# Fitting a minibinder to a mixed nonpolar and acidic site

This site posed two chemical problems side by side: a helix with exposed leucine, methionine and valine to cover, and a neighbouring stretch rich in carboxylates and backbone carbonyls, which are costly to bury without polar partners. The target was UPF0122 protein CJ205_06865 from Dolosicoccus paucivorans, and the binder was a 71-residue minibinder. All structures and changes in binding here were computed, not measured.

Target sequence: MKDSEVASVSLEKMVRLNQLYSFYASLLTDRQREIFRMYYAEDFSLGEIAETIGISRQGVRDSLKRSEEALEHYETHLQLSKRRSRRQMILSDMEDLITDDSPLYPLIKQLHQMDVE

Starting binder: SDYFSEEQREQLKAEFKEQLQILEDNKDNPRAQKQARKRRKFLEMFEKGELSASAFEPLLNSSKMAVDALQ

A model of the two together, with the target as the first chain:
Amino acid sequence: MKDSEVASVSLEKMVRLNQLYSFYASLLTDRQREIFRMYYAEDFSLGEIAETIGISRQGVRDSLKRSEEALEHYETHLQLSKRRSRRQMILSDMEDLITDDSPLYPLIKQLHQMDVE
Amino acid sequence: SDYFSEEQREQLKAEFKEQLQILEDNKDNPRAQKQARKRRKFLEMFEKGELSASAFEPLLNSSKMAVDALQ
């Protein structure tokens, strides 16, 4: 059965897709988000999703592939995930240069909070 | 290399373990058991330092979705 081919995603790819989804989920359609959640978060099989949604197994597979490609496309052009990673490194470096009573400390904390909201 | 305090890292780990336990306790649900196995691997990667806190945090949200779907 072909549904296991999409399900054989490495753990590294799953980590990356969850990171991209956290940034770009709102740019996917409602249908794409629903299918993505069922497959990657809830571990429904392609067949189970197809039954629930009322489309073919190939339609589910195509939706997942389009969502994956869209997430990567958005990251290629917007780089929100890469830039957040870079900001976290910069904030860590800044914290190492100051003391806990620096007037900069609360500002560094605020910047971090923006990245984790 | 990311900006997460040790306290924040322990909180992420504790919340993740809570979600994982709910999945593992759902012994008669094969999907919950499959999710538990996958999430245990993510937790092990985080504990070994193979996964940063900023990469681990979105996986916690995904785990909450999985648990919510059991309700």

In the starting model, binder helix 2 ran from the target's acidic E42, D43 and E48 to its nonpolar L11, M14 and V15. Binder helix 3 lay across target V15, N18, Q19 and A41.

## P58R

The short version for P58R: worse predicted binding. On helix 3, the proline had rested against target Q19. Arginine kept that contact and hydrogen-bonded to target S22, but brought its positive charge near target R84. Repulsion may have outweighed the new bond, and binder Y3 also lost contacts. The starting design was retained.

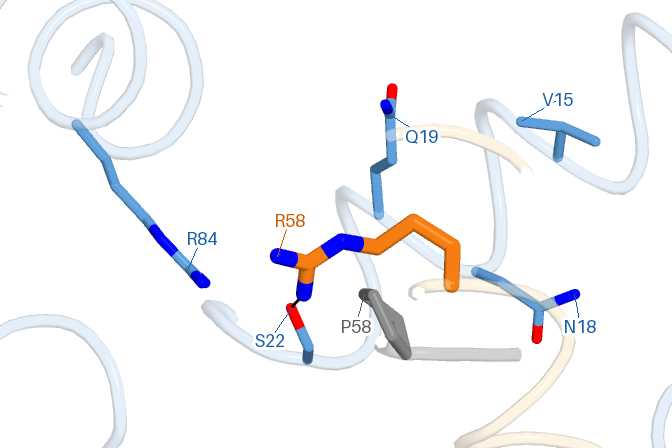
P58R, with the old side chain in gray, the new one in orange, and target V15, N18, Q19, S22 and R84 in blue. These views use one predicted model apiece and draw its polar contacts as dashes; the discussion ignores those that don't recur across predictions.

## R9K and S62N

The flag on R9K with S62N was a large predicted affinity gain. Position 9, on helix 1, had no steady target contact with either residue. On helix 3, S62 had only grazed the target, whereas asparagine hydrogen-bonded to target N18 and the Y40 backbone and sat against N18 and A41.

The longer amide plausibly reached partners that serine could not, although neither substitution was tested alone. Both were carried forward in the best design so far.

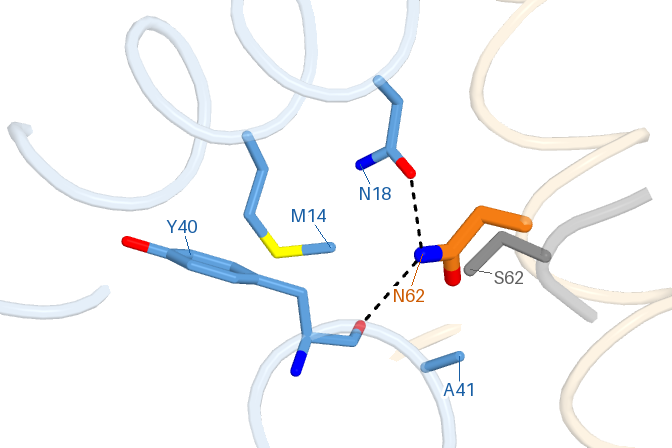
S62N among target M14, N18, Y40 and A41.

## Q35A

For the Q35A mutant, modelled binding was weaker than that of the best design so far. This helix 2 glutamine had hydrogen-bonded to the backbone of target E42 and lain against E42 and D43. Alanine reached only D43, so it was probably too small to cover this stretch. Glutamine stayed.

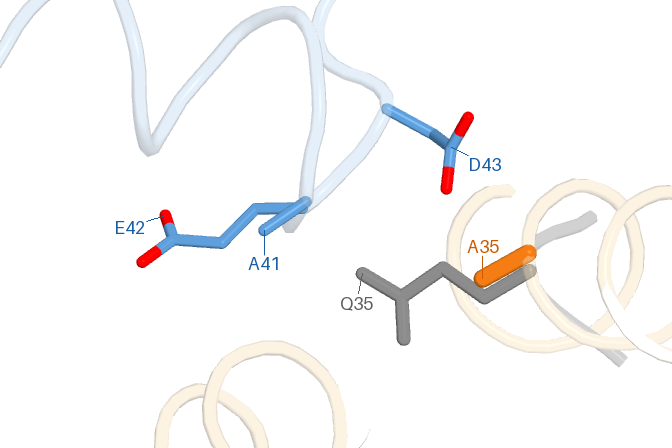
Q35A beside target A41, E42 and D43.

## Y3L

When introduced into this binder, Y3L had no clear effect on predicted binding. In the best design so far, this N-terminal loop tyrosine leaned on target Q88 and M89. Leucine did the same, suggesting that the aromatic ring was dispensable. It was not adopted.

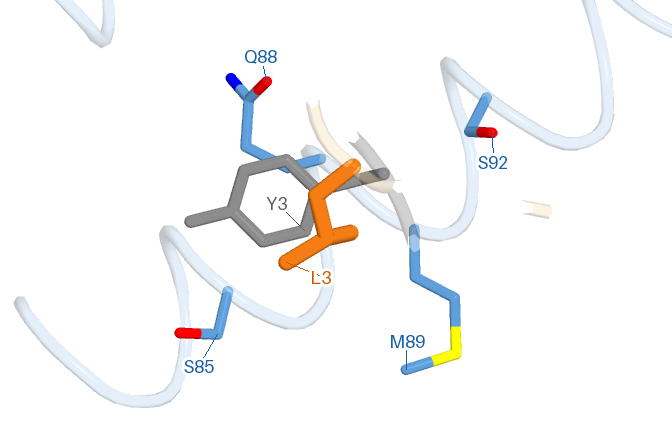
Y3L near target S85, Q88, M89 and S92.

## Y3I

In short, Y3I left predicted binding about the same. Isoleucine also met target Q88 and M89, so this contact seemed indifferent to how the side chain branched. Tyrosine remained.

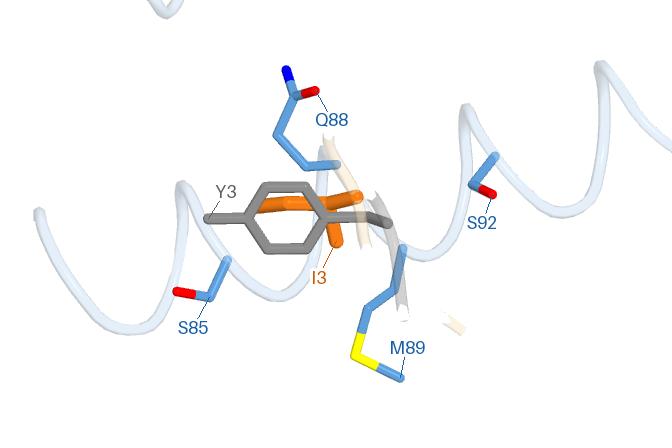
Y3I with target S85, Q88, M89 and S92.

## N62F

N62F was flagged for a large predicted loss of affinity. Phenylalanine touched target N18, F36, Y40 and A41, but gave up asparagine's hydrogen bonds to N18 and the Y40 backbone. Covering polar groups with a ring that cannot satisfy them probably cost more than the wider contact returned. The mutant was dropped.

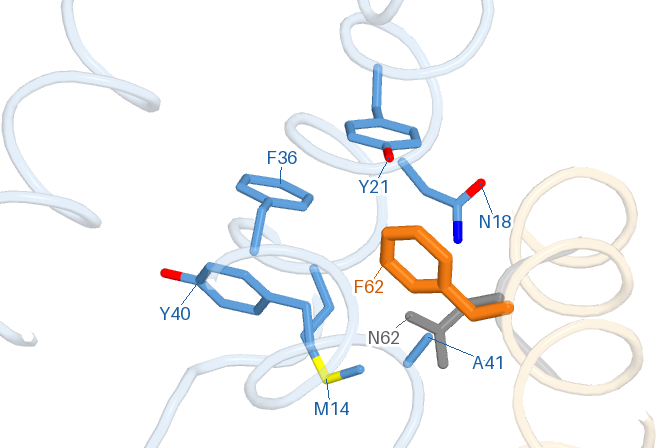
N62F amid target M14, N18, Y21, F36, Y40 and A41.

## Y3Q and L51F

The mutant carrying Y3Q and L51F had computed binding on par with the best design so far. Glutamine at position 3 kept target M89 but lost Q88. In the loop before helix 3, phenylalanine kept leucine's contact with target L11 and added V15. The substitutions could have been individually neutral or have cancelled out, and neither was kept.

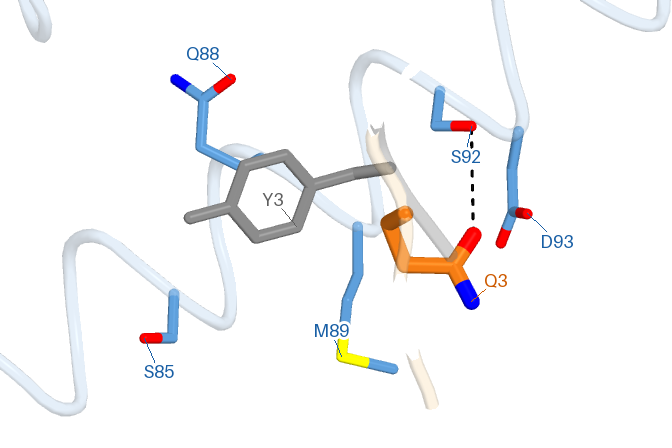
Y3Q alongside target S85, Q88, M89, S92 and D93.

## L59K

Placed in this binder, L59K severely impaired predicted binding. The helix 3 leucine had sat against target V15. Lysine instead formed a salt bridge with target D43, and the binder shifted, with its R31 trading target E48 for E34 and E42. The new salt bridges apparently could not make up for losing a nonpolar anchor, so leucine stayed.

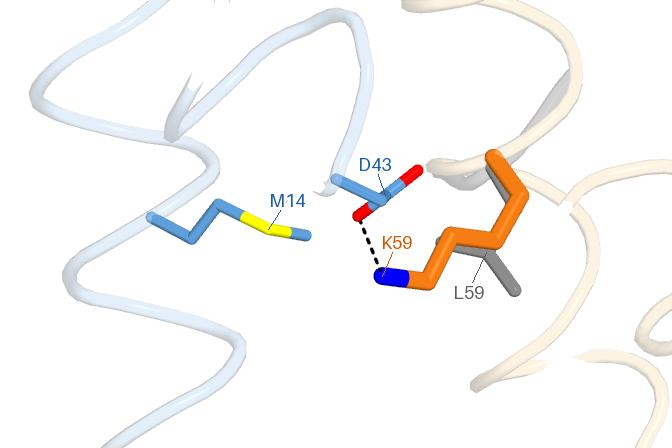
L59K with target M14 and D43, the old binder overlaid on the new pose.

## P58V

The short answer for P58V was better predicted binding. Proline had contacted target N18 and Q19, and valine kept both while reaching V15. It plausibly extended the nonpolar contact without the charge that arginine had placed near target R84. P58V joined R9K and S62N in the best design so far.

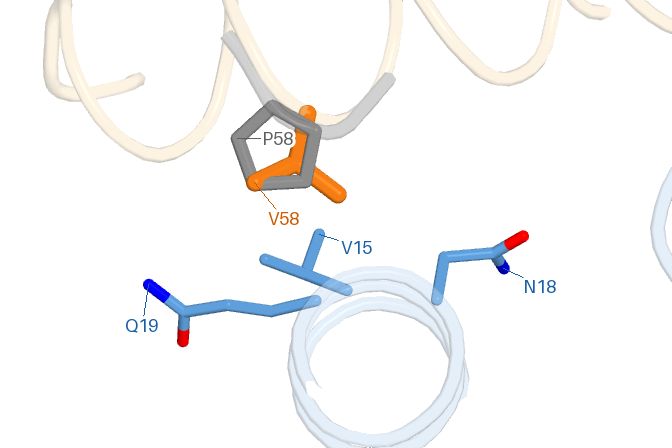
P58V against target V15, N18 and Q19.

## A55G and N62F

The flag on A55G with N62F was a steep drop in expected affinity. On helix 3, glycine nearly lost alanine's contact with target V15, and phenylalanine again removed the hydrogen bonds at position 62. The salt bridge from binder E57 to target R84 also disappeared. The earlier N62F result suggested that this substitution could explain much of the drop, leaving glycine's share unknown. Both were discarded.

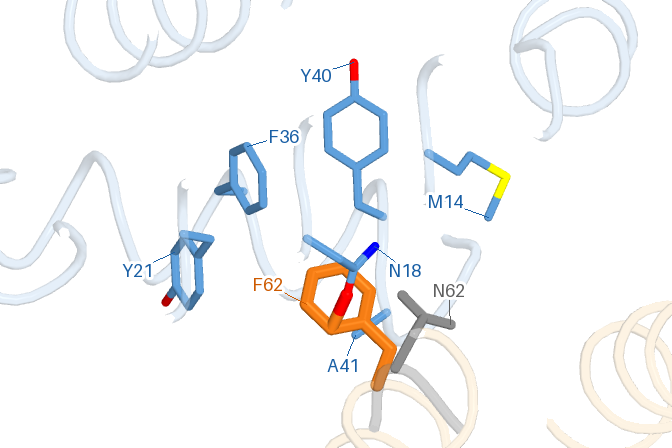
N62F in the double mutant, with target N18, Y21, F36, Y40 and A41.

## Q35V and F42E

With Q35V and F42E together, modelled binding was weaker than for the best design so far. Valine still touched target E42 but lost the backbone hydrogen bond and the D43 contact. Further along helix 2, binder F42 had covered target L11 and M14, while glutamate found no lasting partner. A carboxylate suits that greasy patch poorly, but either substitution could have contributed. Neither went forward.

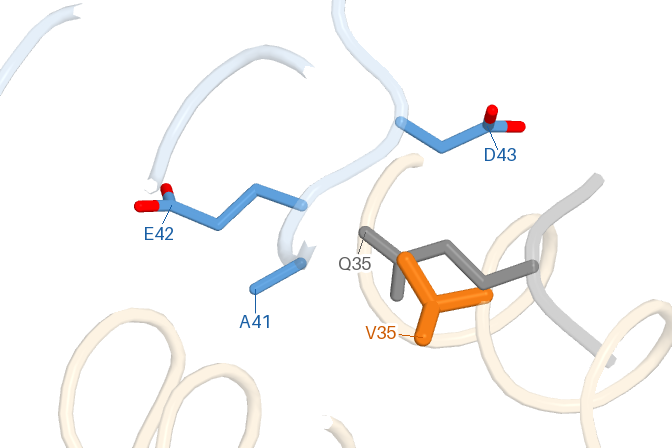
Q35V next to target A41, E42 and D43.

## K34W

Introducing K34W impaired predicted binding. The helix 2 lysine had lain against target D43 and hydrogen-bonded to its backbone. Tryptophan kept the contact without the bond, and removing a positive charge beside an acidic loop may also have hurt. Lysine was retained.

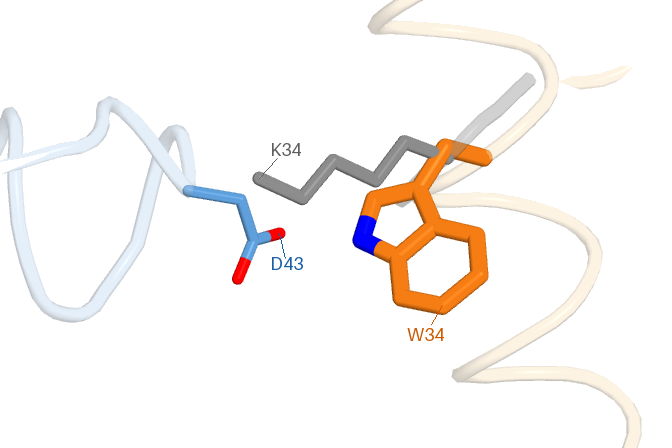
K34W beside target D43.

## R39Q

The short version for R39Q: predicted binding was weaker. From helix 2, arginine had made a salt bridge with target D43 and a hydrogen bond to the A41 backbone. Glutamine held no steady contact, suggesting that the position needed arginine's reach, its charge or both. The substitution was rejected.

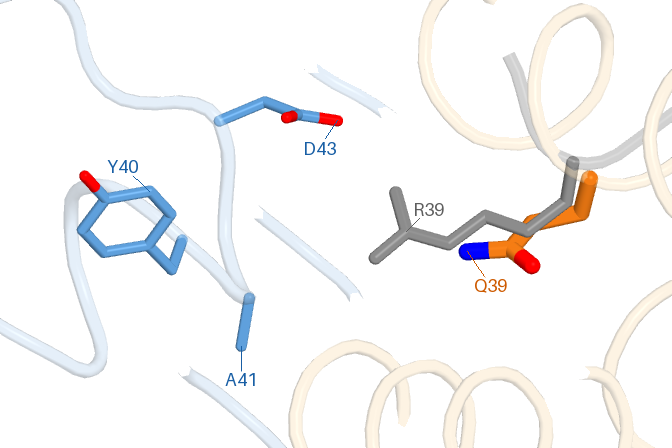
R39Q near target Y40, A41 and D43.

## Q35I

Q35I was flagged as probably neutral for predicted affinity. Isoleucine lost the hydrogen bond to the target E42 backbone but, unlike alanine, still covered both E42 and D43. Bulk may therefore have mattered more than that bond, although new contacts from binder R31 and A66 could have compensated. Glutamine stayed.

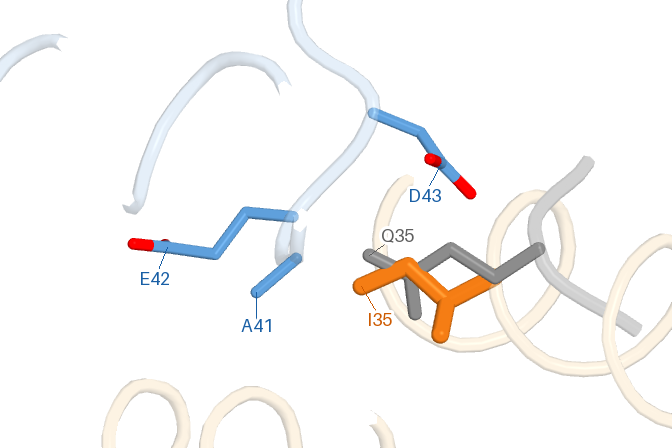
Q35I with target A41, E42 and D43.

## Q19Y and R31Q

The mutant with Q19Y and R31Q was predicted to bind about as well as the best design so far. Binder position 19, on helix 1, made no lasting contact before or after. On helix 2, glutamine gave up arginine's salt bridge with target E48, stayed against F44, and hydrogen-bonded to the E42 and D43 backbone. That looked like an even exchange, and the pair was not adopted.

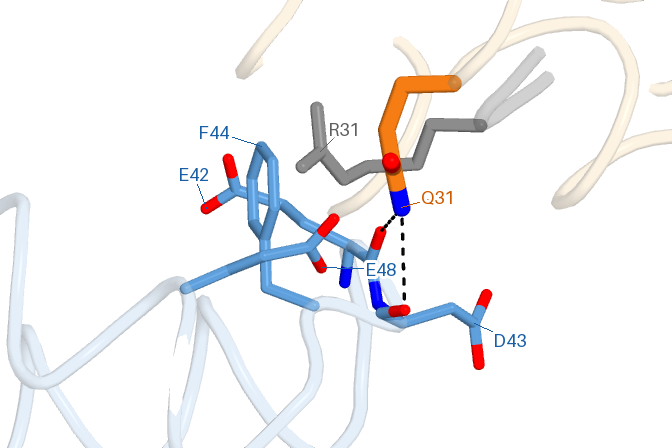
R31Q among target E42, D43, F44 and E48.

## S1D

When introduced at the binder's N-terminus, S1D left computed binding about the same. Serine had touched target M89, while aspartate had no steady partner, so that contact was probably worth little. Serine remained.

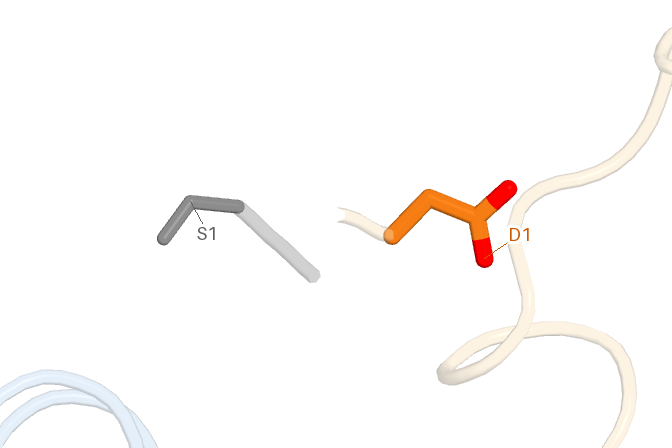
S1D, with the old binder overlaid on the new pose and no target residue close enough to draw.

## L51I

In brief, L51I made no clear difference to modelled binding. In the best design so far, this loop leucine only brushed target L11. Isoleucine made fuller contact, but that brought no predicted benefit and it was not kept.

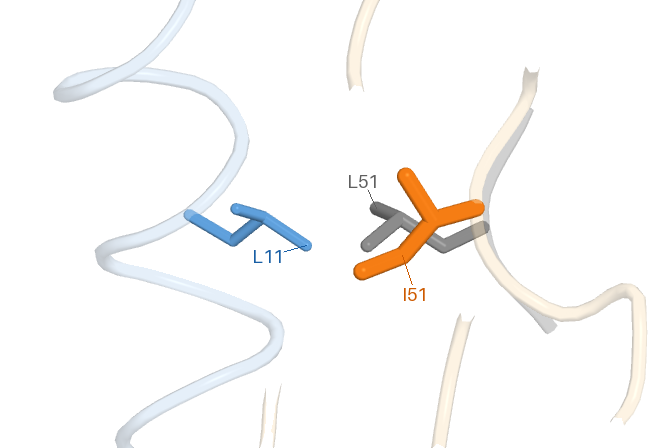
L51I beside target L11.

## The final design and what this target wants

The best design overall carried R9K, S62N and P58V. It was predicted to bind far better than the start, with a confidently modelled interface.

Final binder: SDYFSEEQKEQLKAEFKEQLQILEDNKDNPRAQKQARKRRKFLEMFEKGELSASAFEVLLNNSKMAVDALQ

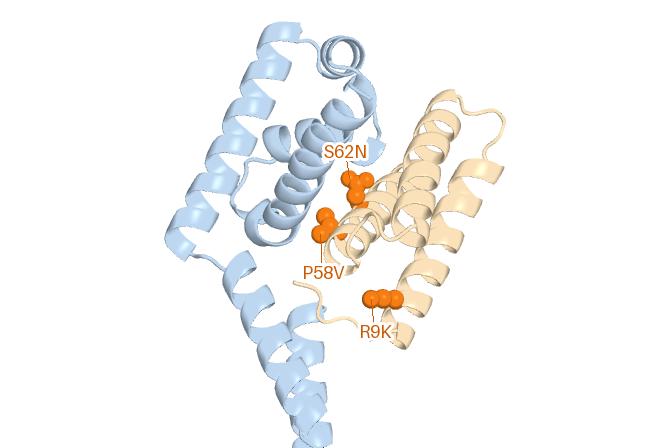
The final complex, with the target in pale blue, the binder in pale orange, and side chains that differ from the start as orange spheres.

On binder helix 3, the predictions favored a small nonpolar residue at 58 and leucine at 59, both against the patch around target V15. At 62 they favored asparagine, hydrogen-bonded to target N18 and the Y40 backbone.

On helix 2, they favored long, positive side chains at 34 and 39 facing target D43, and enough bulk at 35, from glutamine or isoleucine, to cover target E42 and D43. Binder F42 over target L11 and M14 also looked worth preserving, though it was never changed alone. Binder positions 1, 3 and 51 tolerated the substitutions tried, as did 31 within a double mutant.

The predictions argued against positive charge at 58 or 59, alanine at 35, and loss of the basic residues at 34 or 39. They also strongly disfavored phenylalanine at 62, where touching more of the target came at the price of hydrogen bonds.